Engineer: The target is a MADS-box protein from Desmophyllum pertusum.

Target sequence: MRKQRNKMAEEAKNIRQTAKGRFTRKRNELIKSIEISGIEIIESNYTSLVEAWSIVESKHDLYTMYLEDEEIEVADEWITNLQDLFAEAKKLKITYVNNITAIEAKERAEAEHRELQKREREQIQRMIDQSLIK

Starting minibinder, the first template: SEEEENEEIEEELLSAIKELLIQIIAAQAYIAKNGASEEDYEQLEQLKQKLDKALEMLDEVDEQQ

Analyst: Every structure and binding change here is computed by a structure prediction model, and none is measured.

Engineer: Binder L14, in helix 1, rests against target L85. Is there any predicted binding benefit from L14T?

Analyst: None. It's a large predicted liability, and the model cannot place the variant reliably. Threonine is shorter, more polar and branched at the beta carbon, so it probably suits both the helix and its hydrophobic neighbour less well.

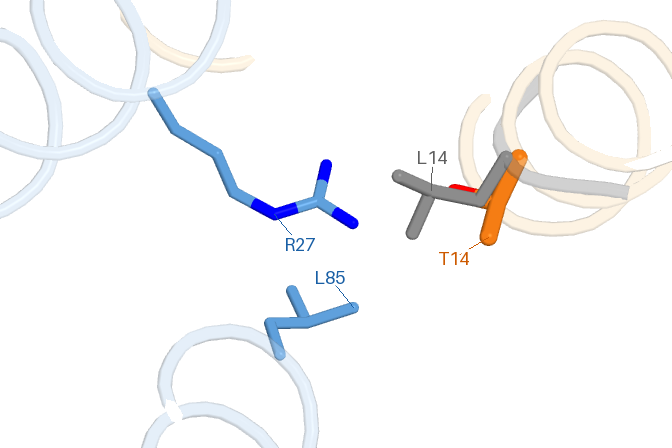
L14T laid onto the template's pose near target R27 and L85, with the old side chain gray, the new one orange and target residues blue. In every panel, a dashed line is a polar contact in that particular model; the text counts only contacts that most of the models share.

Engineer: Binder E10, also in helix 1, forms a salt bridge with target K20. Does the model have E10Q favouring binding or disfavouring it?

Analyst: Neither, it seems, so the template stays. The binder sits differently, however, with Q10 hydrogen bonding to target Q117. The tie therefore doesn't show that the salt bridge is dispensable in the original arrangement.

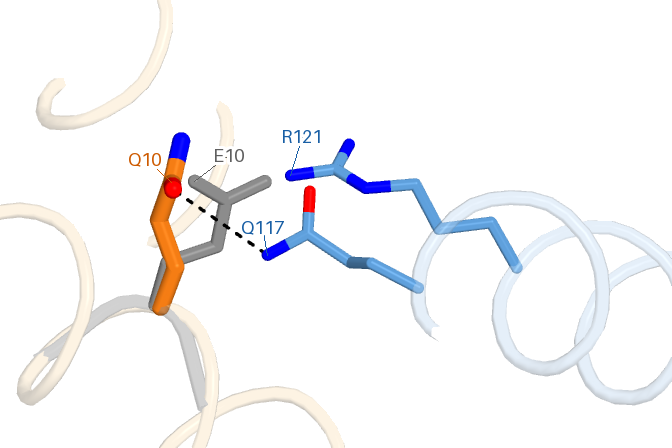
E10Q with target Q117 and R121, the old binder laid onto the new pose.

Engineer: In helix 2, binder L58 lies against target T24. What happens to predicted binding in the L58Q variant?

Analyst: It falls sharply, and no dependable pose emerges. Leucine can cover threonine's methyl group, whereas a glutamine amide may end up partly buried without a hydrogen bond partner.

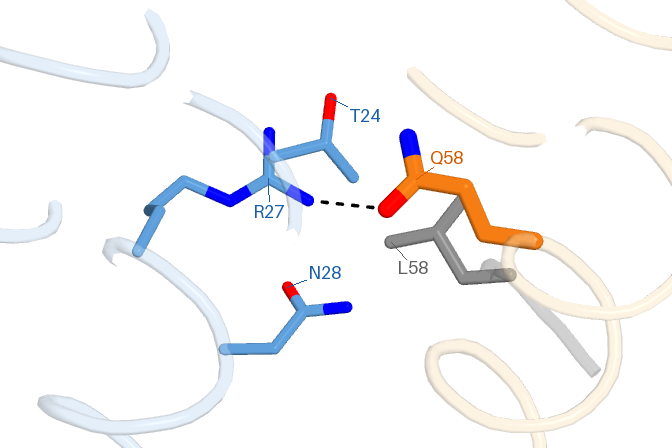
L58Q with target T24, R27 and N28.

Engineer: Binder Q28, in helix 1, only grazes target I34 and Y96. Does the Q28K variant retain less predicted affinity than the template?

Analyst: Yes, far less, and its placement is uncertain. Such light contacts hardly explain the loss, though a positive charge may be unwelcome beside these largely nonpolar side chains.

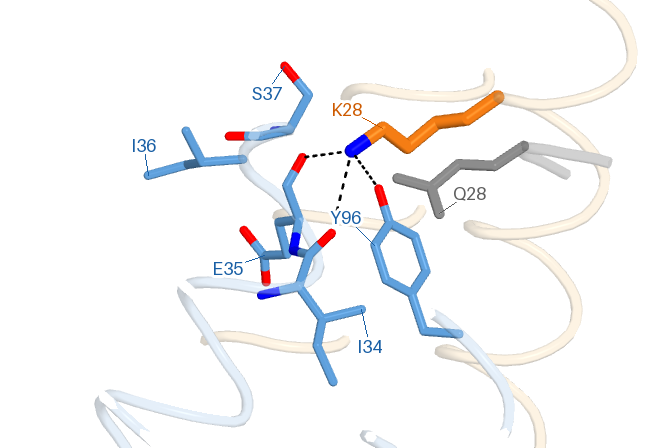
Q28K with target I34, E35, I36, S37 and Y96.

Engineer: Back to binder L14 and its contact with target L85. Is the L14V variant predicted to be a stronger or weaker binder than the template?

Analyst: Much weaker, with no trustworthy pose. Valine is nonpolar, so polarity alone can't account for the threonine result. Both residues are short and beta-branched, which suggests that reach and helix preference matter.

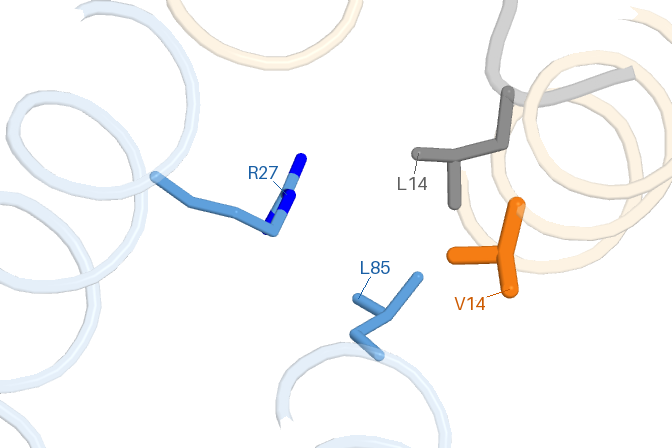
L14V with target R27 and L85.

Engineer: Is the interaction likely to be reinforced by E10D, at the binder glutamate that pairs with target K20?

Analyst: No, it's likely to be badly undermined, and the model finds no convincing arrangement. Aspartate keeps the charge but is one methylene shorter and less suited to a helix. Charge alone appears insufficient here.

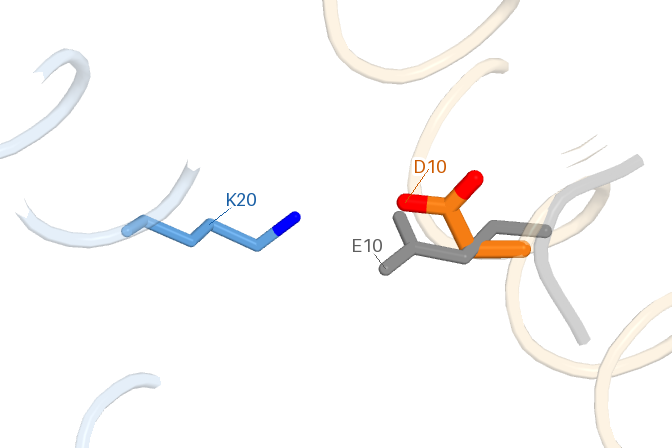
E10D laid onto the template's pose, with target K20.

Engineer: Binder I25, in helix 1, sits against target L92. Any predicted benefit from I25L?

Analyst: Yes, a large one, and this variant becomes the template. L25 still meets L92, while binder Q65 loses its contact with target Q17, so the contacts alone don't explain the gain. Leucine branches farther from the backbone, which may fit this hydrophobic surface better and steady the helix.

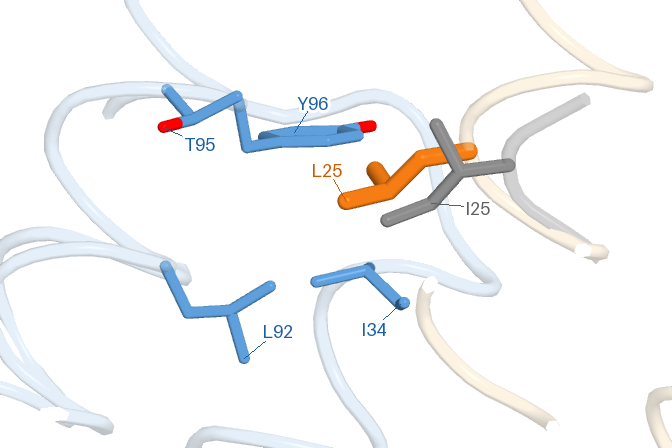
I25L with target I34, L92, T95 and Y96.

Engineer: Binder D59, in helix 2, hydrogen bonds to target N28. Does D59E favour or disfavour predicted binding?

Analyst: Favours it, so the template now carries I25L+D59E. E59 keeps the bond to N28 and also lies against target R25. Binder D62 gains contact with target G21 and a backbone hydrogen bond to target Q17, which binder Q65 touches again. Binder K48 loses a hydrogen bond to the backbone of target E35. The extra reach may help seat the end of helix 2, although length needn't be the whole explanation.

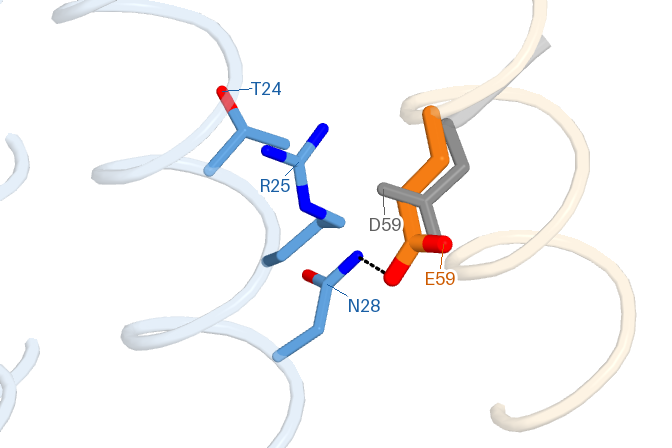
D59E with target T24, R25 and N28.

Engineer: Binder L25 now covers target L92. What is binding expected to do in the L25N variant?

Analyst: It likely drops steeply, and the complex is no longer modelled with confidence. Asparagine has roughly leucine's branching but is polar and a poor helix former. This spot seems to need a nonpolar surface as well as the shape.

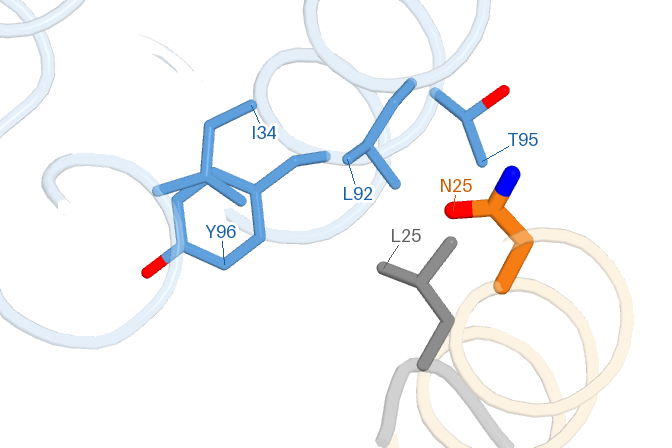
L25N with target I34, L92, T95 and Y96.

Engineer: Binder A32, in helix 1, touches target I103. Does the A32G variant retain less predicted affinity than the template?

Analyst: Yes, much less. G32 makes no lasting contact, and the distant contacts of binder D62 with target G21 and binder Q65 with target Q17 disappear. Losing the methyl group removes a small hydrophobic contact, and glycine's flexibility probably loosens the helix too.

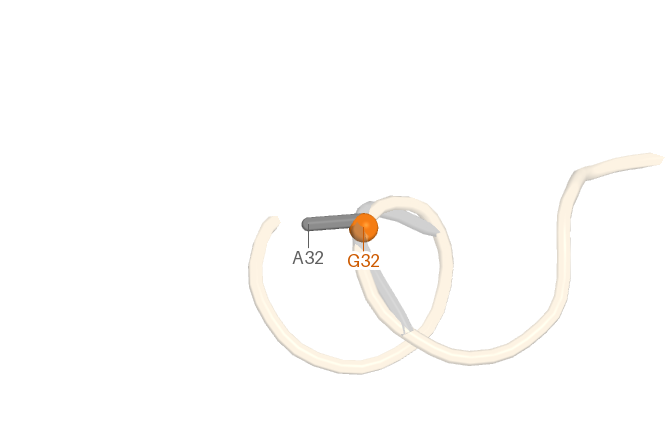
A32G with the old binder laid onto the new pose and no target residue close enough to draw.

Engineer: Take binder L14 again, beside target L85. Is the L14A variant a stronger or weaker binder in the model?

Analyst: Weaker. A14 only brushes L85, and a new salt bridge between binder E3 and target K13 doesn't make up for it. The loss is milder than with threonine or valine, though those came on an earlier template. Plausibly, alanine preserves the helix but lacks leucine's reach.

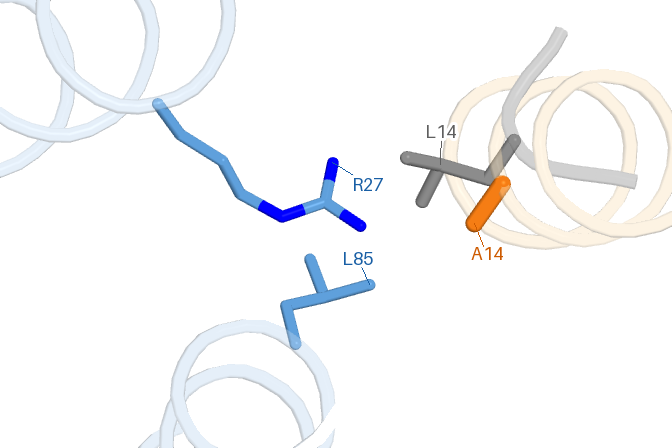
L14A with target R27 and L85.

Engineer: Binder L55, in helix 2, nestles among target N28, I31 and K32, with a backbone hydrogen bond to N28. Is L55S likely to reinforce the interaction?

Analyst: No, it's predicted to undermine it severely. S55 has no consistent partner, and binder D62 leaves target G21, although binder Q28 settles against target Y96. Serine is probably too small and polar to fill leucine's place.

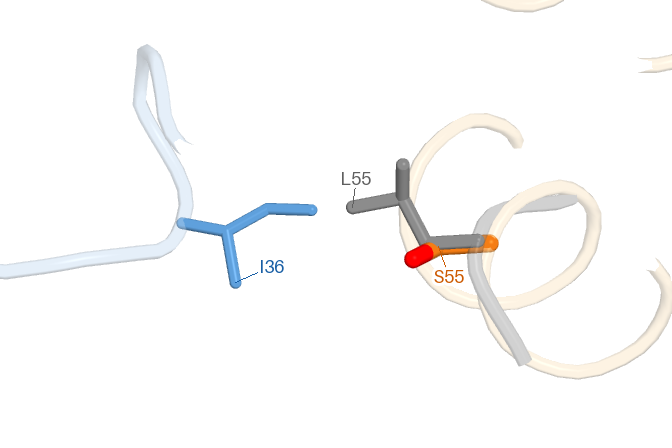
L55S with target I36, the old binder laid onto the new pose.

Engineer: Binder A27, in helix 1, has no regular contact with the target. Any predicted benefit from A27L?

Analyst: No benefit, no harm, so the template keeps alanine. L27 doesn't engage the target either, and the added hydrophobic bulk presumably has nothing there to cover.

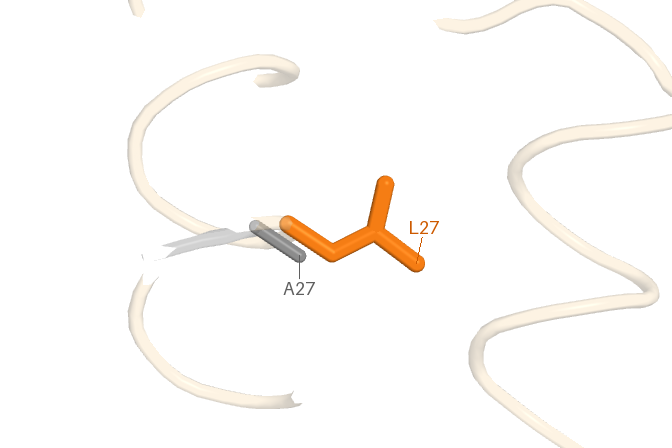
A27L, with no target residue close enough to draw.

Engineer: Binder K48, in helix 2, lies along target E35. Does the model have K48E favouring or disfavouring binding?

Analyst: Disfavouring it, strongly. E48 holds no stable contact, and binder D62 and Q65 come away from target G21 and Q17, respectively. Target E35 already has the negative binder D52 nearby, so replacing lysine with another acid probably adds repulsion.

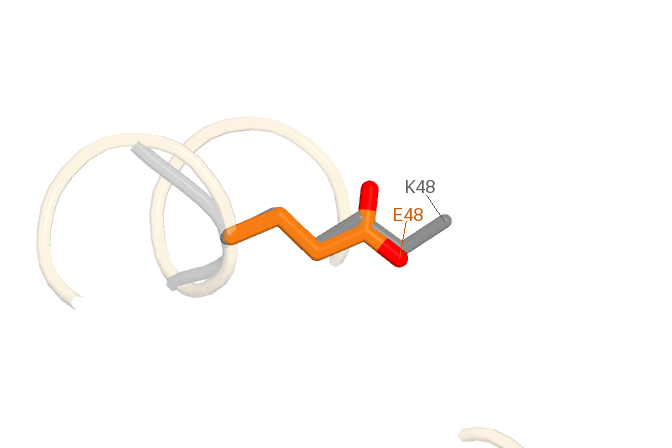
K48E with the old binder laid onto the new pose and no target residue close enough to draw.

Engineer: Binder E59 rests on target R25 and hydrogen bonds to target N28. What happens to predicted binding in the E59Q variant?

Analyst: It goes down. Q59 keeps both contacts, but binder D62 loses target G21 and its backbone bond to target Q17, and binder Q65 leaves Q17 too. Glutamate's attraction to the arginine may offer something that a similarly shaped polar amide can't.

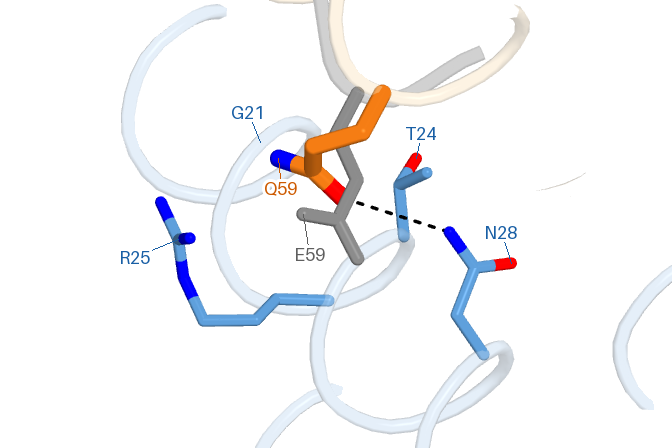
E59Q with target G21, T24, R25 and N28.

Engineer: Binder E10 still has its salt bridge to target K20. Does the E10A variant retain less predicted affinity than the template?

Analyst: Yes, far less, with no reliable pose. Alanine suits helices, so the missing side chain is the likelier cause. Only glutamine, with glutamate's length, holds level at this position, and it does so in another pose. A long polar side chain seems to matter.

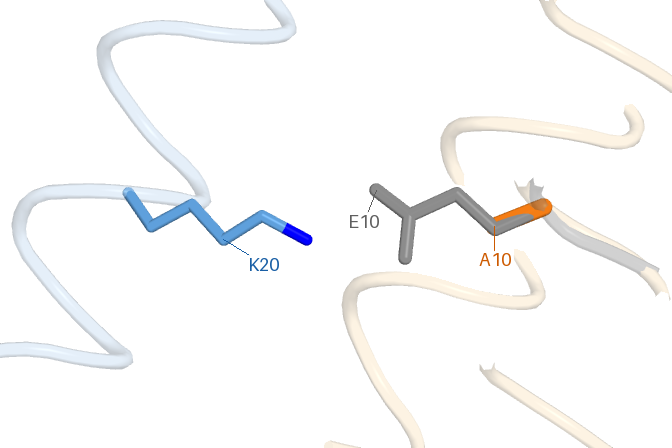
E10A laid onto the template's pose, with target K20.

Engineer: Return to binder L55, among target N28, I31 and K32. Is the L55Y variant expected to bind more strongly or more weakly than the template?

Analyst: Much more weakly, and the model can't settle on a placement. Tyrosine's rigid ring may be too bulky. Together with serine, it suggests a site that needs a medium-sized aliphatic side chain.

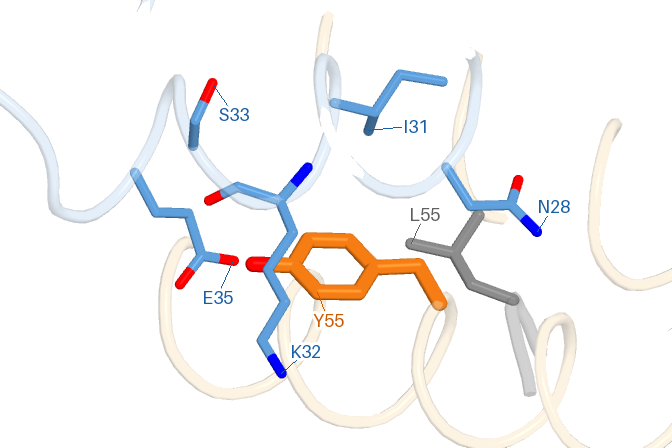
L55Y with target N28, I31, K32, S33 and E35.

Engineer: Is the interaction likely to be reinforced by E59M, where the binder's glutamate meets target R25 and N28?

Analyst: No, it's likely left as is, and the template keeps glutamate. M59 lies against target T24 and R25 without the bond to N28, while binder D62 and Q65 lose their contacts with target G21 and Q17. Nonpolar packing may make up for the lost polar interactions, which glutamine apparently can't do. A negative charge is therefore not essential here.

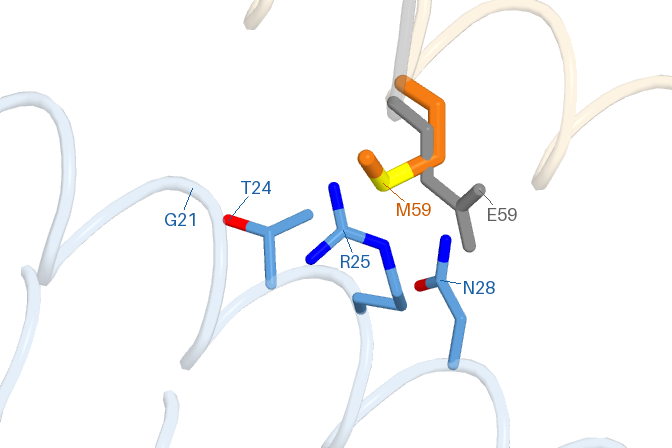
E59M with target G21, T24, R25 and N28.

Engineer: Which design comes out best overall?

Analyst: The one carrying I25L+D59E. It is predicted to bind far better than the start, and its interface is modelled with confidence.

Final sequence: SEEEENEEIEEELLSAIKELLIQILAAQAYIAKNGASEEDYEQLEQLKQKLDKALEMLEEVDEQQ

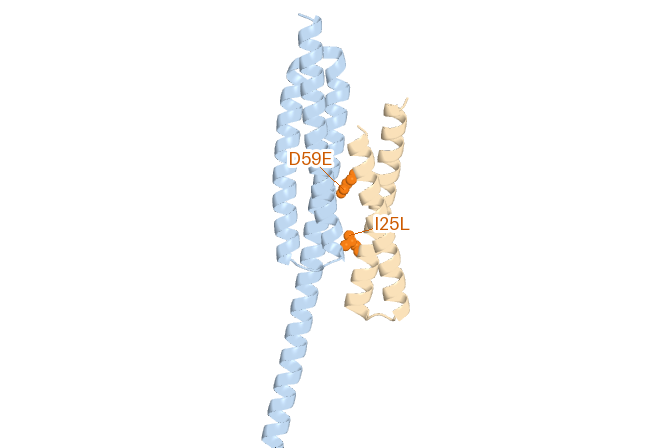
The whole final complex, with the target pale blue, the binder pale orange and the side chains changed by I25L and D59E as orange spheres.

Engineer: What does this target want from a binder?

Analyst: The predictions favour a leucine-rich face across two helices. Binder L14 meets target L85, L25 meets L92, L55 sits among N28, I31 and K32, and L58 covers T24. Leucine does best of the residues tried at each. Binder L21 and L51 add packing on target I31, though neither is tested by substitution. At the edge, binder A32 supplies a methyl group for target I103.

Around that face, they favour long polar side chains: binder E10 for target K20, K48 beside target E35, and Q28, which in the final model hydrogen bonds to the backbone of target I34. Binder position 59 does best with glutamate or methionine against target R25. Binder K18 and D62 form salt bridges with target E88 and K20, respectively, but are also untested.

The predictions argue against shrinking the tested leucines or making them polar, and against beta-branched residues at binder positions 14 and 25. They also disfavour tyrosine at 55, glycine at 32, a short side chain at 10, lysine at 28, glutamate at 48, and aspartate or glutamine at 59. Extra bulk at 27, away from the target, brings no predicted gain.